Designing a three-helix binder against a DUF2007 domain-containing protein

The target is a DUF2007 domain-containing protein from Flavobacteriales, and the binder is a small protein of 89 residues. The site poses a mixed chemical problem. One target helix offers Tyr14 and Ile18 as greasy surface, with the small residues Ser21 and Ala24 further along and the charged Glu17, Lys20 and Lys22 among them. Beside it runs a largely acidic tail, from Glu67 to Leu77, in which Val71 and Met76 are rare nonpolar spots. A binder has to cover the greasy patches while satisfying the polar groups around them.

Everything here, structures and changes in binding alike, is computed; nothing has been measured in a laboratory.

Target sequence: MSELVILLQSSYLYEIEIAKSKLASRDIPSYVKNEFVNNVAVFPMSQNYVLVVSENDLEEAKKILEEDDSVDESEML

Starting binder sequence: SEEEEKKRLIERIYKRLELHPKYLEKAKELGMKFLMRAIEIFIEEVSEEIEKGVNLEKAKELLKIARRFGKQVLKLIREKEEKEEEEEN

This is the structural model for those sequences.
Amino acid sequence: MSELVILLQSSYLYEIEIAKSKLASRDIPSYVKNEFVNNVAVFPMSQNYVLVVSENDLEEAKKILEEDDSVDESEML
Amino acid sequence: SEEEEKKRLIERIYKRLELHPKYLEKAKELGMKFLMRAIEIFIEEVSEEIEKGVNLEKAKELLKIARRFGKQVLKLIREKEEKEEEEEN
């Protein structure tokens, strides 16, 4: 049983969901944090959404997100 | 004028959003449920930002965001299509 850790944080839900899609294409499970809350005791974040993964997958997940995000910036250099 | 430039940028943003129904259909054909969700949310969040009213700088930012998101969507679709071709062979 592995611990879940924060991979990505954003005020825009679409950024979380596209990252979740990227991880799913590589068979890495990920979860939007609010998917685990059973009630609304913690007010839905008006500021932040988080995407969590197993600590065992964290480094691979980071590399996957860096591959796509760096295309526009690193290839220009 | 700035108002005319802003209107043109907003029109370009909307033209890019018009491509997303095709992306949704393709994602559905490929069974990419998470991508479908991401596309639906993107359309909604960008539309809401425009409806709130945007200045010229925000319009420029939204256009960059729309272009980047479209590239990410198309890359995921292409990768899924390639994976399915490999599984058939």

In the starting model, binder helices 2 and 3 make the contacts. Phe34, Ala38, Ile41, Phe42 and Glu45 line helix 2, while Ile65, Phe69, Gln72, Lys75 and Leu76 line helix 3. This design is the first current lead, and each trial is compared with the lead of its moment.

Q: Would Phe69Glu be considered an affinity-maturing change?

A: No, it is predicted to erode affinity, and by a large margin, so the lead stays as it is. Phe69, on helix 3, lies against the target's Tyr14 and Ile18. Glu69 still touches Tyr14 but loses Ile18. A likely reason is that a charged side chain is a poor partner for this greasy patch.

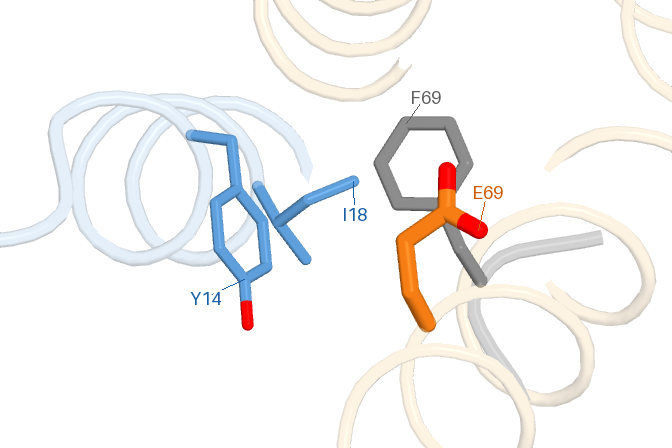
Close-up of Phe69Glu with the target's Tyr14 and Ile18; the old side chain is gray, the new one orange and the target's residues blue. Throughout, dashed lines are the polar contacts of just the one model drawn; the text goes by what most predictions agree on, which may be fewer bonds.

Q: I'd welcome your opinion on whether Ala38Glu + Glu45Arg pushes the affinity of the binder up or down.

A: Down, and far down, by prediction; neither change is kept. In the lead, Ala38 sits against the target's Glu17 and Ile18, and the Glu45 side chain hydrogen-bonds to the backbone of Leu13 and Tyr14. The model of the double variant is too uncertain for its contacts to be read. Placing Glu38 near the target's Glu17 may cause repulsion, but the trial cannot divide the blame between the two changes.

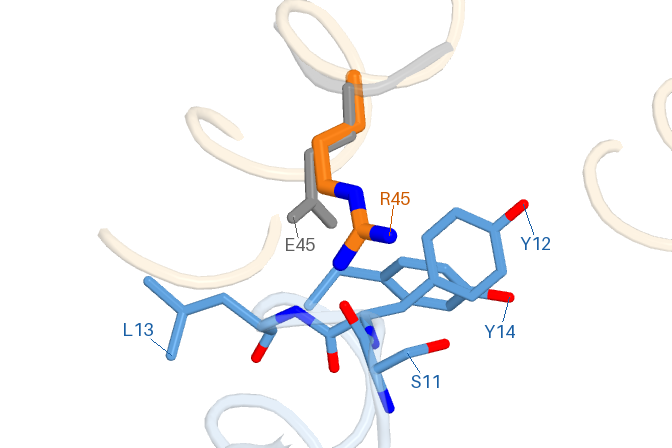
Close-up of Glu45Arg, laid onto the earlier design's pose, with the target's Ser11, Tyr12, Leu13 and Tyr14.

Q: Is binding lost with Glu49Gln + Leu76Ile?

A: Yes, binding is expected to decline, and the lead is unchanged. Residue 49, near the end of helix 2, has only marginal contact with the target's Tyr12 before and after. On helix 3, Ile76 keeps the neighbors of Leu76: Ile18, Ser21 and Lys22. Glu45 loses its packing against Tyr12, yet new salt bridges form elsewhere. The contacts do not really explain the decline, and the two changes are not separated.

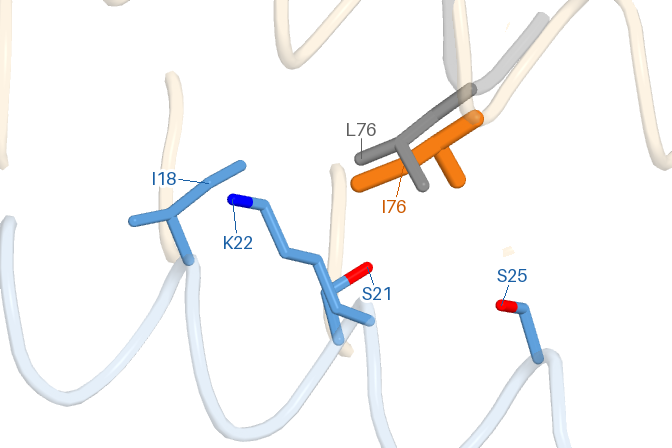
Close-up of Leu76Ile with the target's Ile18, Ser21, Lys22 and Ser25.

Q: If you tried Phe34Leu + Arg68Lys in the binder, what outcome for binding would you anticipate?

A: Essentially no change is predicted, so the lead is retained. Phe34, at the start of helix 2, covers Lys20, Ser21 and Ala24 of the target. Leu34 gives up Ala24 but keeps the other two, and the backbone hydrogen bond to Ser21 survives. On helix 3, Lys68 gains a salt bridge with the target's Asp69. The smaller side chain's loss and the new charge pairing may offset each other.

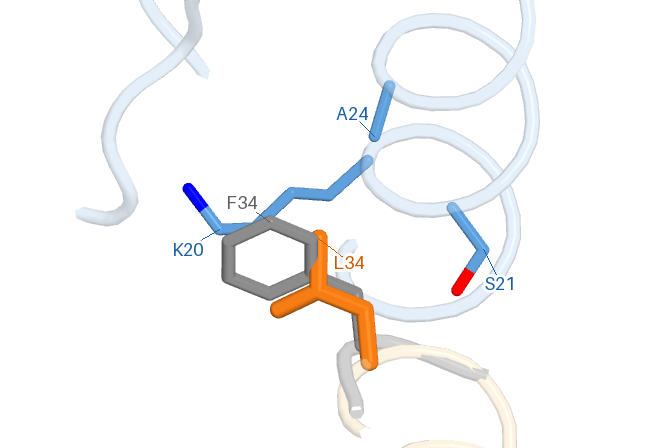
Close-up of Phe34Leu with the target's Lys20, Ser21 and Ala24.

Q: Would Arg16Tyr be considered an affinity-maturing change?

A: Yes, it is predicted to mature affinity, and Tyr16 is carried forward in a new lead. Arg16, on helix 1, has no steady contact with the target, whereas Tyr16 packs against Met76 in the tail. Leu19 joins it there, and Arg67 forms a salt bridge with Glu73. There are costs: Lys75 loses its salt bridge with Asp68, and Leu76 loses Ile18. The gain plausibly comes from giving an idle position a large aromatic surface to set against Met76.

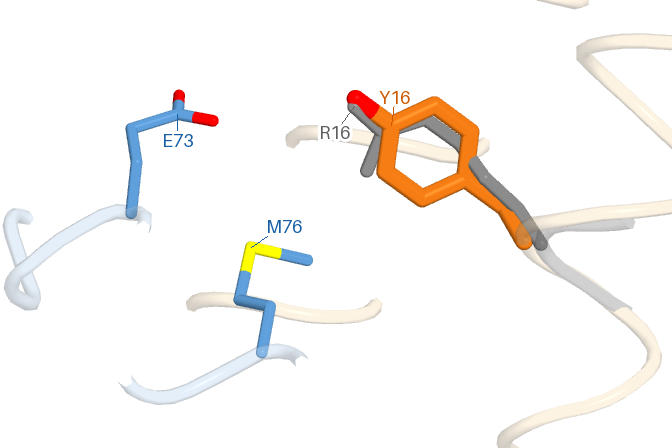
Close-up of Arg16Tyr, the old binder laid onto the new pose, with the target's Glu73 and Met76.

Q: I'd welcome your opinion on whether Gln72Ser pushes the affinity of the binder up or down.

A: Neither direction, it seems from the prediction, and Gln72 stays in the lead. On helix 3, Gln72 packs on the target's Ile18, Lys22 and Asp69 and hydrogen-bonds to Asp69. Ser72 has less packing, touching only Ile18, but hydrogen-bonds to both Lys22 and Asp69. Serine is smaller yet still polar, which may be why the exchange is roughly even.

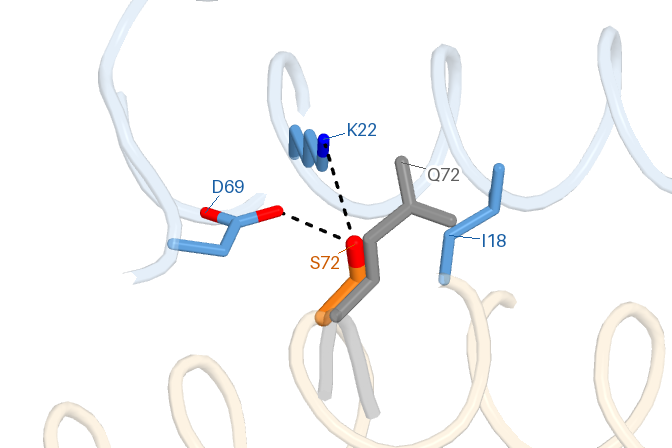
Close-up of Gln72Ser with the target's Ile18, Lys22 and Asp69.

Q: Is binding lost with Glu49Leu?

A: No, it is preserved by prediction, though not improved, so Glu49 remains. Glu49 has no steady partner in this lead, while Leu49 packs on the target's Tyr12. That extra contact appears to be worth little, perhaps because it gives a nonpolar side chain only one neighbor at the edge of the site.

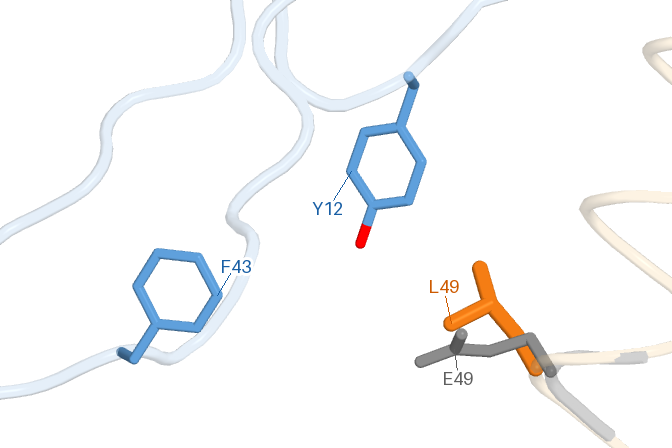
Close-up of Glu49Leu with the target's Tyr12 and Phe43.

Q: If you tried Phe42His + Glu45Gln in the binder, what outcome for binding would you anticipate?

A: A decline, and a large one, is predicted; the lead stands. His42 still packs on the target's Tyr14, and Gln45 still hydrogen-bonds to the backbone of Leu13 and Tyr14, but it no longer packs on Leu13. Further up helix 2, the backbone hydrogen bonds from Phe34 and Leu35 to Ser21 disappear. Histidine is more polar than phenylalanine and glutamine lacks glutamate's charge; either could contribute, and the pair leaves the question open.

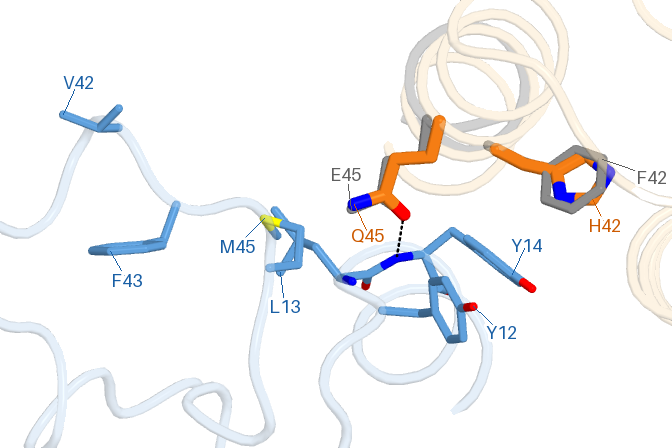
Close-up of Phe42His and Glu45Gln with the target's Tyr12, Leu13, Tyr14, Val42, Phe43 and Met45.

Q: Would Glu45Leu be considered an affinity-maturing change?

A: No, it is predicted to erode affinity, so Glu45 is kept. Here the position is tested alone. Leu45 packs on the target's Tyr12 and Tyr14, but it cannot make the side-chain hydrogen bonds that Glu45 gives to the backbone of Leu13 and Tyr14. Losing that polar pairing probably outweighs the added greasy contact. The backbone hydrogen bonds to Ser21 also vanish.

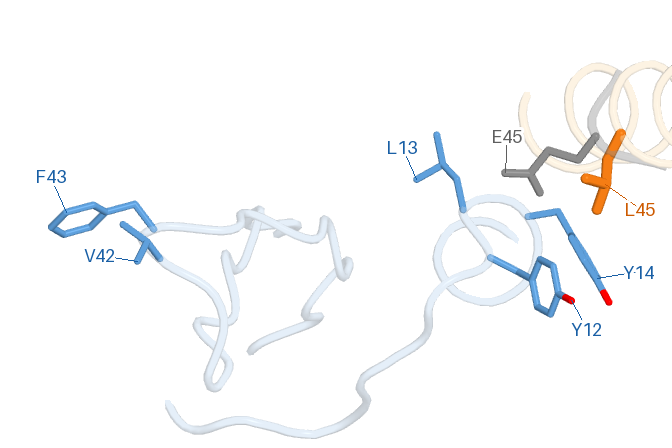
Close-up of Glu45Leu with the target's Tyr12, Leu13, Tyr14, Val42 and Phe43.

Q: I'd welcome your opinion on whether Lys58Glu pushes the affinity of the binder up or down.

A: Neither direction, according to the prediction, and the lead keeps Lys58. This helix 3 lysine hydrogen-bonds to the target's Tyr12, and Glu58 has no steady contact at all. Reversing the charge therefore costs a hydrogen bond without a visible penalty, which suggests that the bond contributes little.

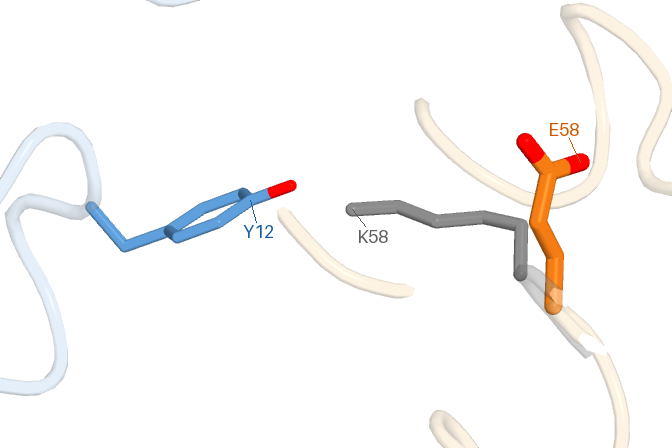
Close-up of Lys58Glu with the target's Tyr12.

Q: Is binding lost with Phe34Ile + Ile41Ala?

A: No, it is predicted to be gained, and both changes enter the new lead alongside Tyr16. Ile34 still covers the target's Lys20 and Ser21 but drops Ala24 and the backbone hydrogen bond to Ser21. Ala41 keeps Leu13 and Tyr14 but leaves Glu17. Meanwhile Glu49 gains packing and a hydrogen bond with Tyr12. Two smaller side chains may let the helix settle better, but the trial does not show which of them helps.

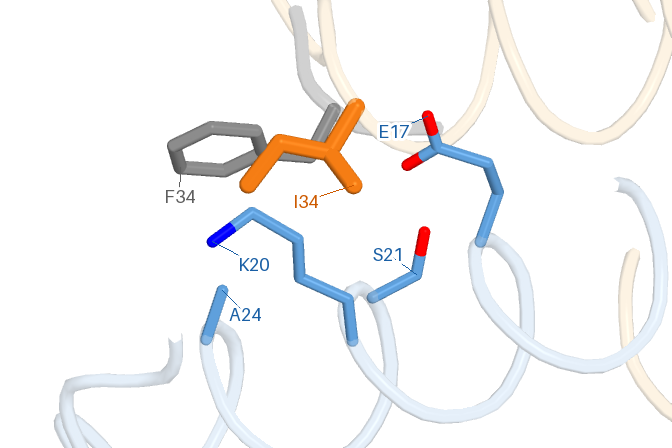
Close-up of Phe34Ile with the target's Glu17, Lys20, Ser21 and Ala24.

Q: If you tried Leu9Ala + Gln72Ser in the binder, what outcome for binding would you anticipate?

A: Essentially no change is predicted, and neither change is adopted. Residue 9, on helix 1, has no steady target contact as leucine or alanine. Ser72 again trades packing on Lys22 and Asp69 for hydrogen bonds to both, keeping Ile18. The result agrees with the earlier test of Ser72 alone.

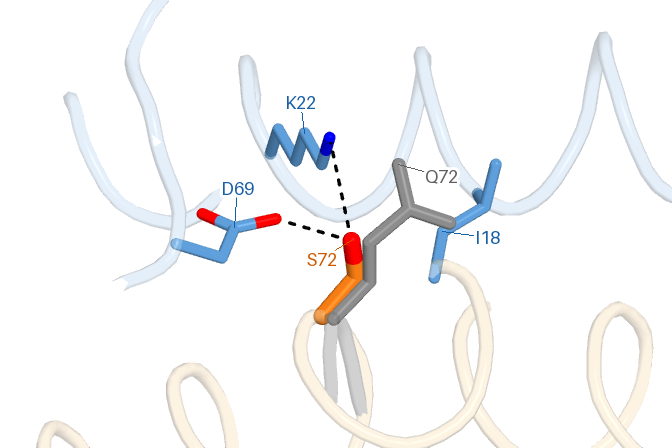
Close-up of Gln72Ser with the target's Ile18, Lys22 and Asp69.

Q: Would Lys26Arg + Lys83Arg be considered an affinity-maturing change?

A: No, affinity is predicted to stay flat, so both lysines remain. Residue 26, on helix 1, has no steady target contact either way. Near the end of helix 3, the Lys83 side chain hydrogen-bonds to the backbone of the target's Ser25, and Arg83 makes only slight contact there. Both changes preserve positive charge, and the lost bond seems to matter little.

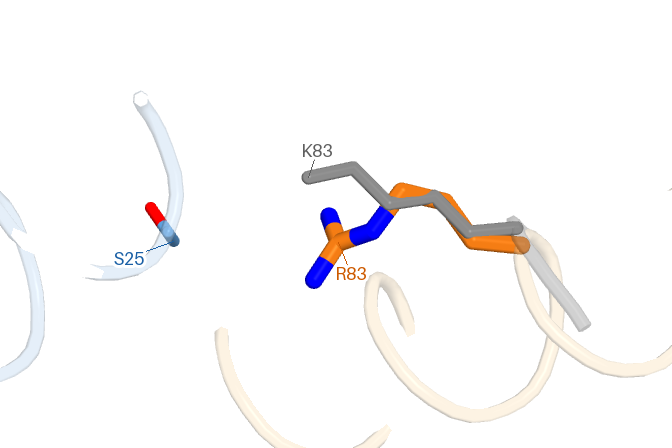
Close-up of Lys83Arg with the target's Ser25.

Q: I'd welcome your opinion on whether Leu35Phe pushes the affinity of the binder up or down.

A: Down, and strongly so, by prediction; Leu35 stays. This helix 2 residue packs on the target's Ser21 and hydrogen-bonds to it through its backbone. Phe35 keeps both and even adds Ile18, but Arg37 loses Glu17 and Lys71 loses Val71. The larger ring may crowd its surroundings, though the contacts alone do not account for so large a drop.

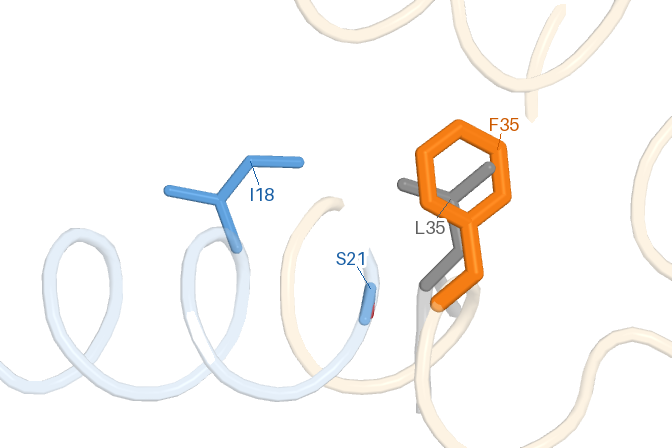
Close-up of Leu35Phe with the target's Ile18 and Ser21.

Q: Is binding lost with Tyr23Ala + Ala41Val?

A: Yes, binding is predicted to decline sharply, and the lead is unchanged. The Tyr23 side chain, on helix 1, hydrogen-bonds to the backbone of the target's Met76; Ala23 cannot. Val41 keeps Leu13 and Tyr14, but the whole pose shifts, and Tyr16 loses Met76 while Arg67 loses its salt bridge with Glu73. The missing tyrosine hydrogen bond is a plausible cause, but Val41 cannot be cleared.

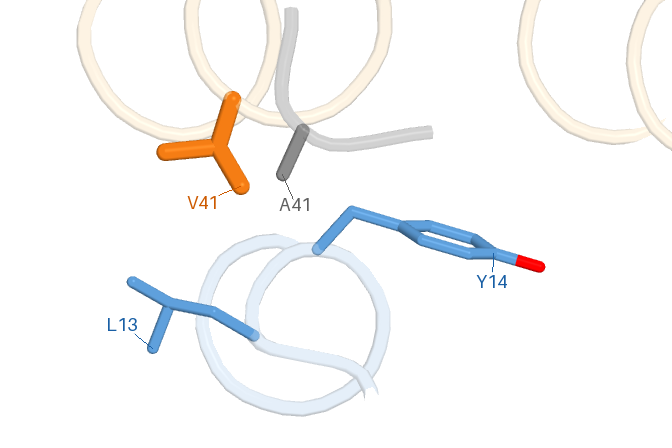
Close-up of Ala41Val with the target's Leu13 and Tyr14.

Q: If you tried Glu49Asp in the binder, what outcome for binding would you anticipate?

A: Essentially no change is predicted, so Glu49 is retained. Asp49 keeps both the hydrogen bond and the packing with the target's Tyr12, while Leu35 loses its packing on Ser21. The shorter acid has the same charge and evidently still reaches its partner in the model.

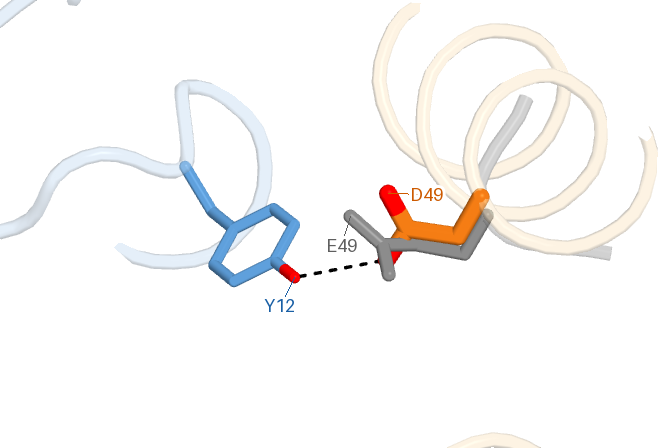
Close-up of Glu49Asp with the target's Tyr12.

Q: Would Glu45Asp be considered an affinity-maturing change?

A: No, it is predicted to erode affinity, and Glu45 holds its place. Asp45 retains the side-chain hydrogen bonds to the backbone of Leu13 and Tyr14, but loses packing on Leu13. Arg37 also loses Glu17, and Lys71 loses Val71. Since the charge is the same, the shorter side chain is the likely difference.

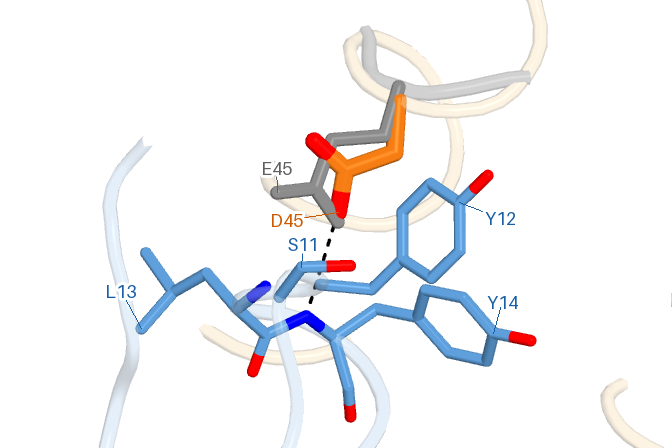
Close-up of Glu45Asp with the target's Ser11, Tyr12, Leu13 and Tyr14.

The best design overall is therefore the one carrying Arg16Tyr + Phe34Ile + Ile41Ala, predicted to bind better than the starting design.

Final binder sequence: SEEEEKKRLIERIYKYLELHPKYLEKAKELGMKILMRAIEAFIEEVSEEIEKGVNLEKAKELLKIARRFGKQVLKLIREKEEKEEEEEN

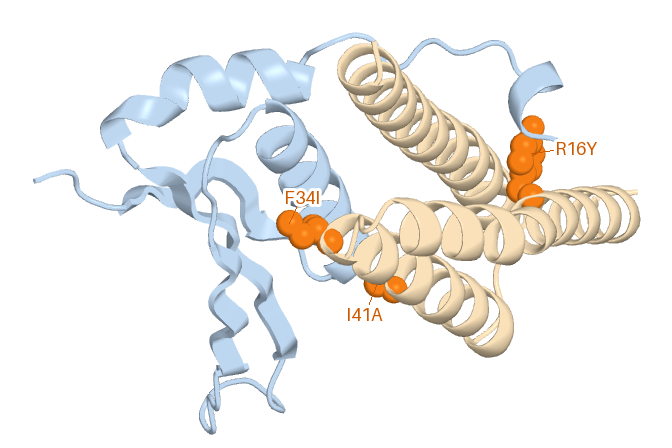
The whole final complex, with the target pale blue, the binder pale orange and the side chains that differ from the start shown as orange spheres.

Q: What does this target want from a binder?

A: The predictions favor a greasy center with exact polar contacts around it. Against the target's Tyr14 and Ile18, position 69 should stay aromatic rather than become acidic. Phe42 is also best left alone, though its histidine variant was tested only with another change. Position 45 wants glutamate: leucine and aspartate each look worse alone, and arginine and glutamine appear only in poorer pairs.

Near Ser21, leucine suits position 35 and phenylalanine does not. Smaller side chains at 34 and 41 look favorable together, with their separate shares unknown. At the tail, Tyr16 is the clearest single gain, reaching Met76, and Tyr23 is worth keeping for its hydrogen bond, with the caution that its loss was tested alongside Ala41Val.

Positions 49, 58 and 72 tolerate change when altered alone, so they offer freedom more than affinity. What to avoid is acid against the greasy patch, extra bulk at 35, and any trade of Glu45's hydrogen bonds for greasy contact.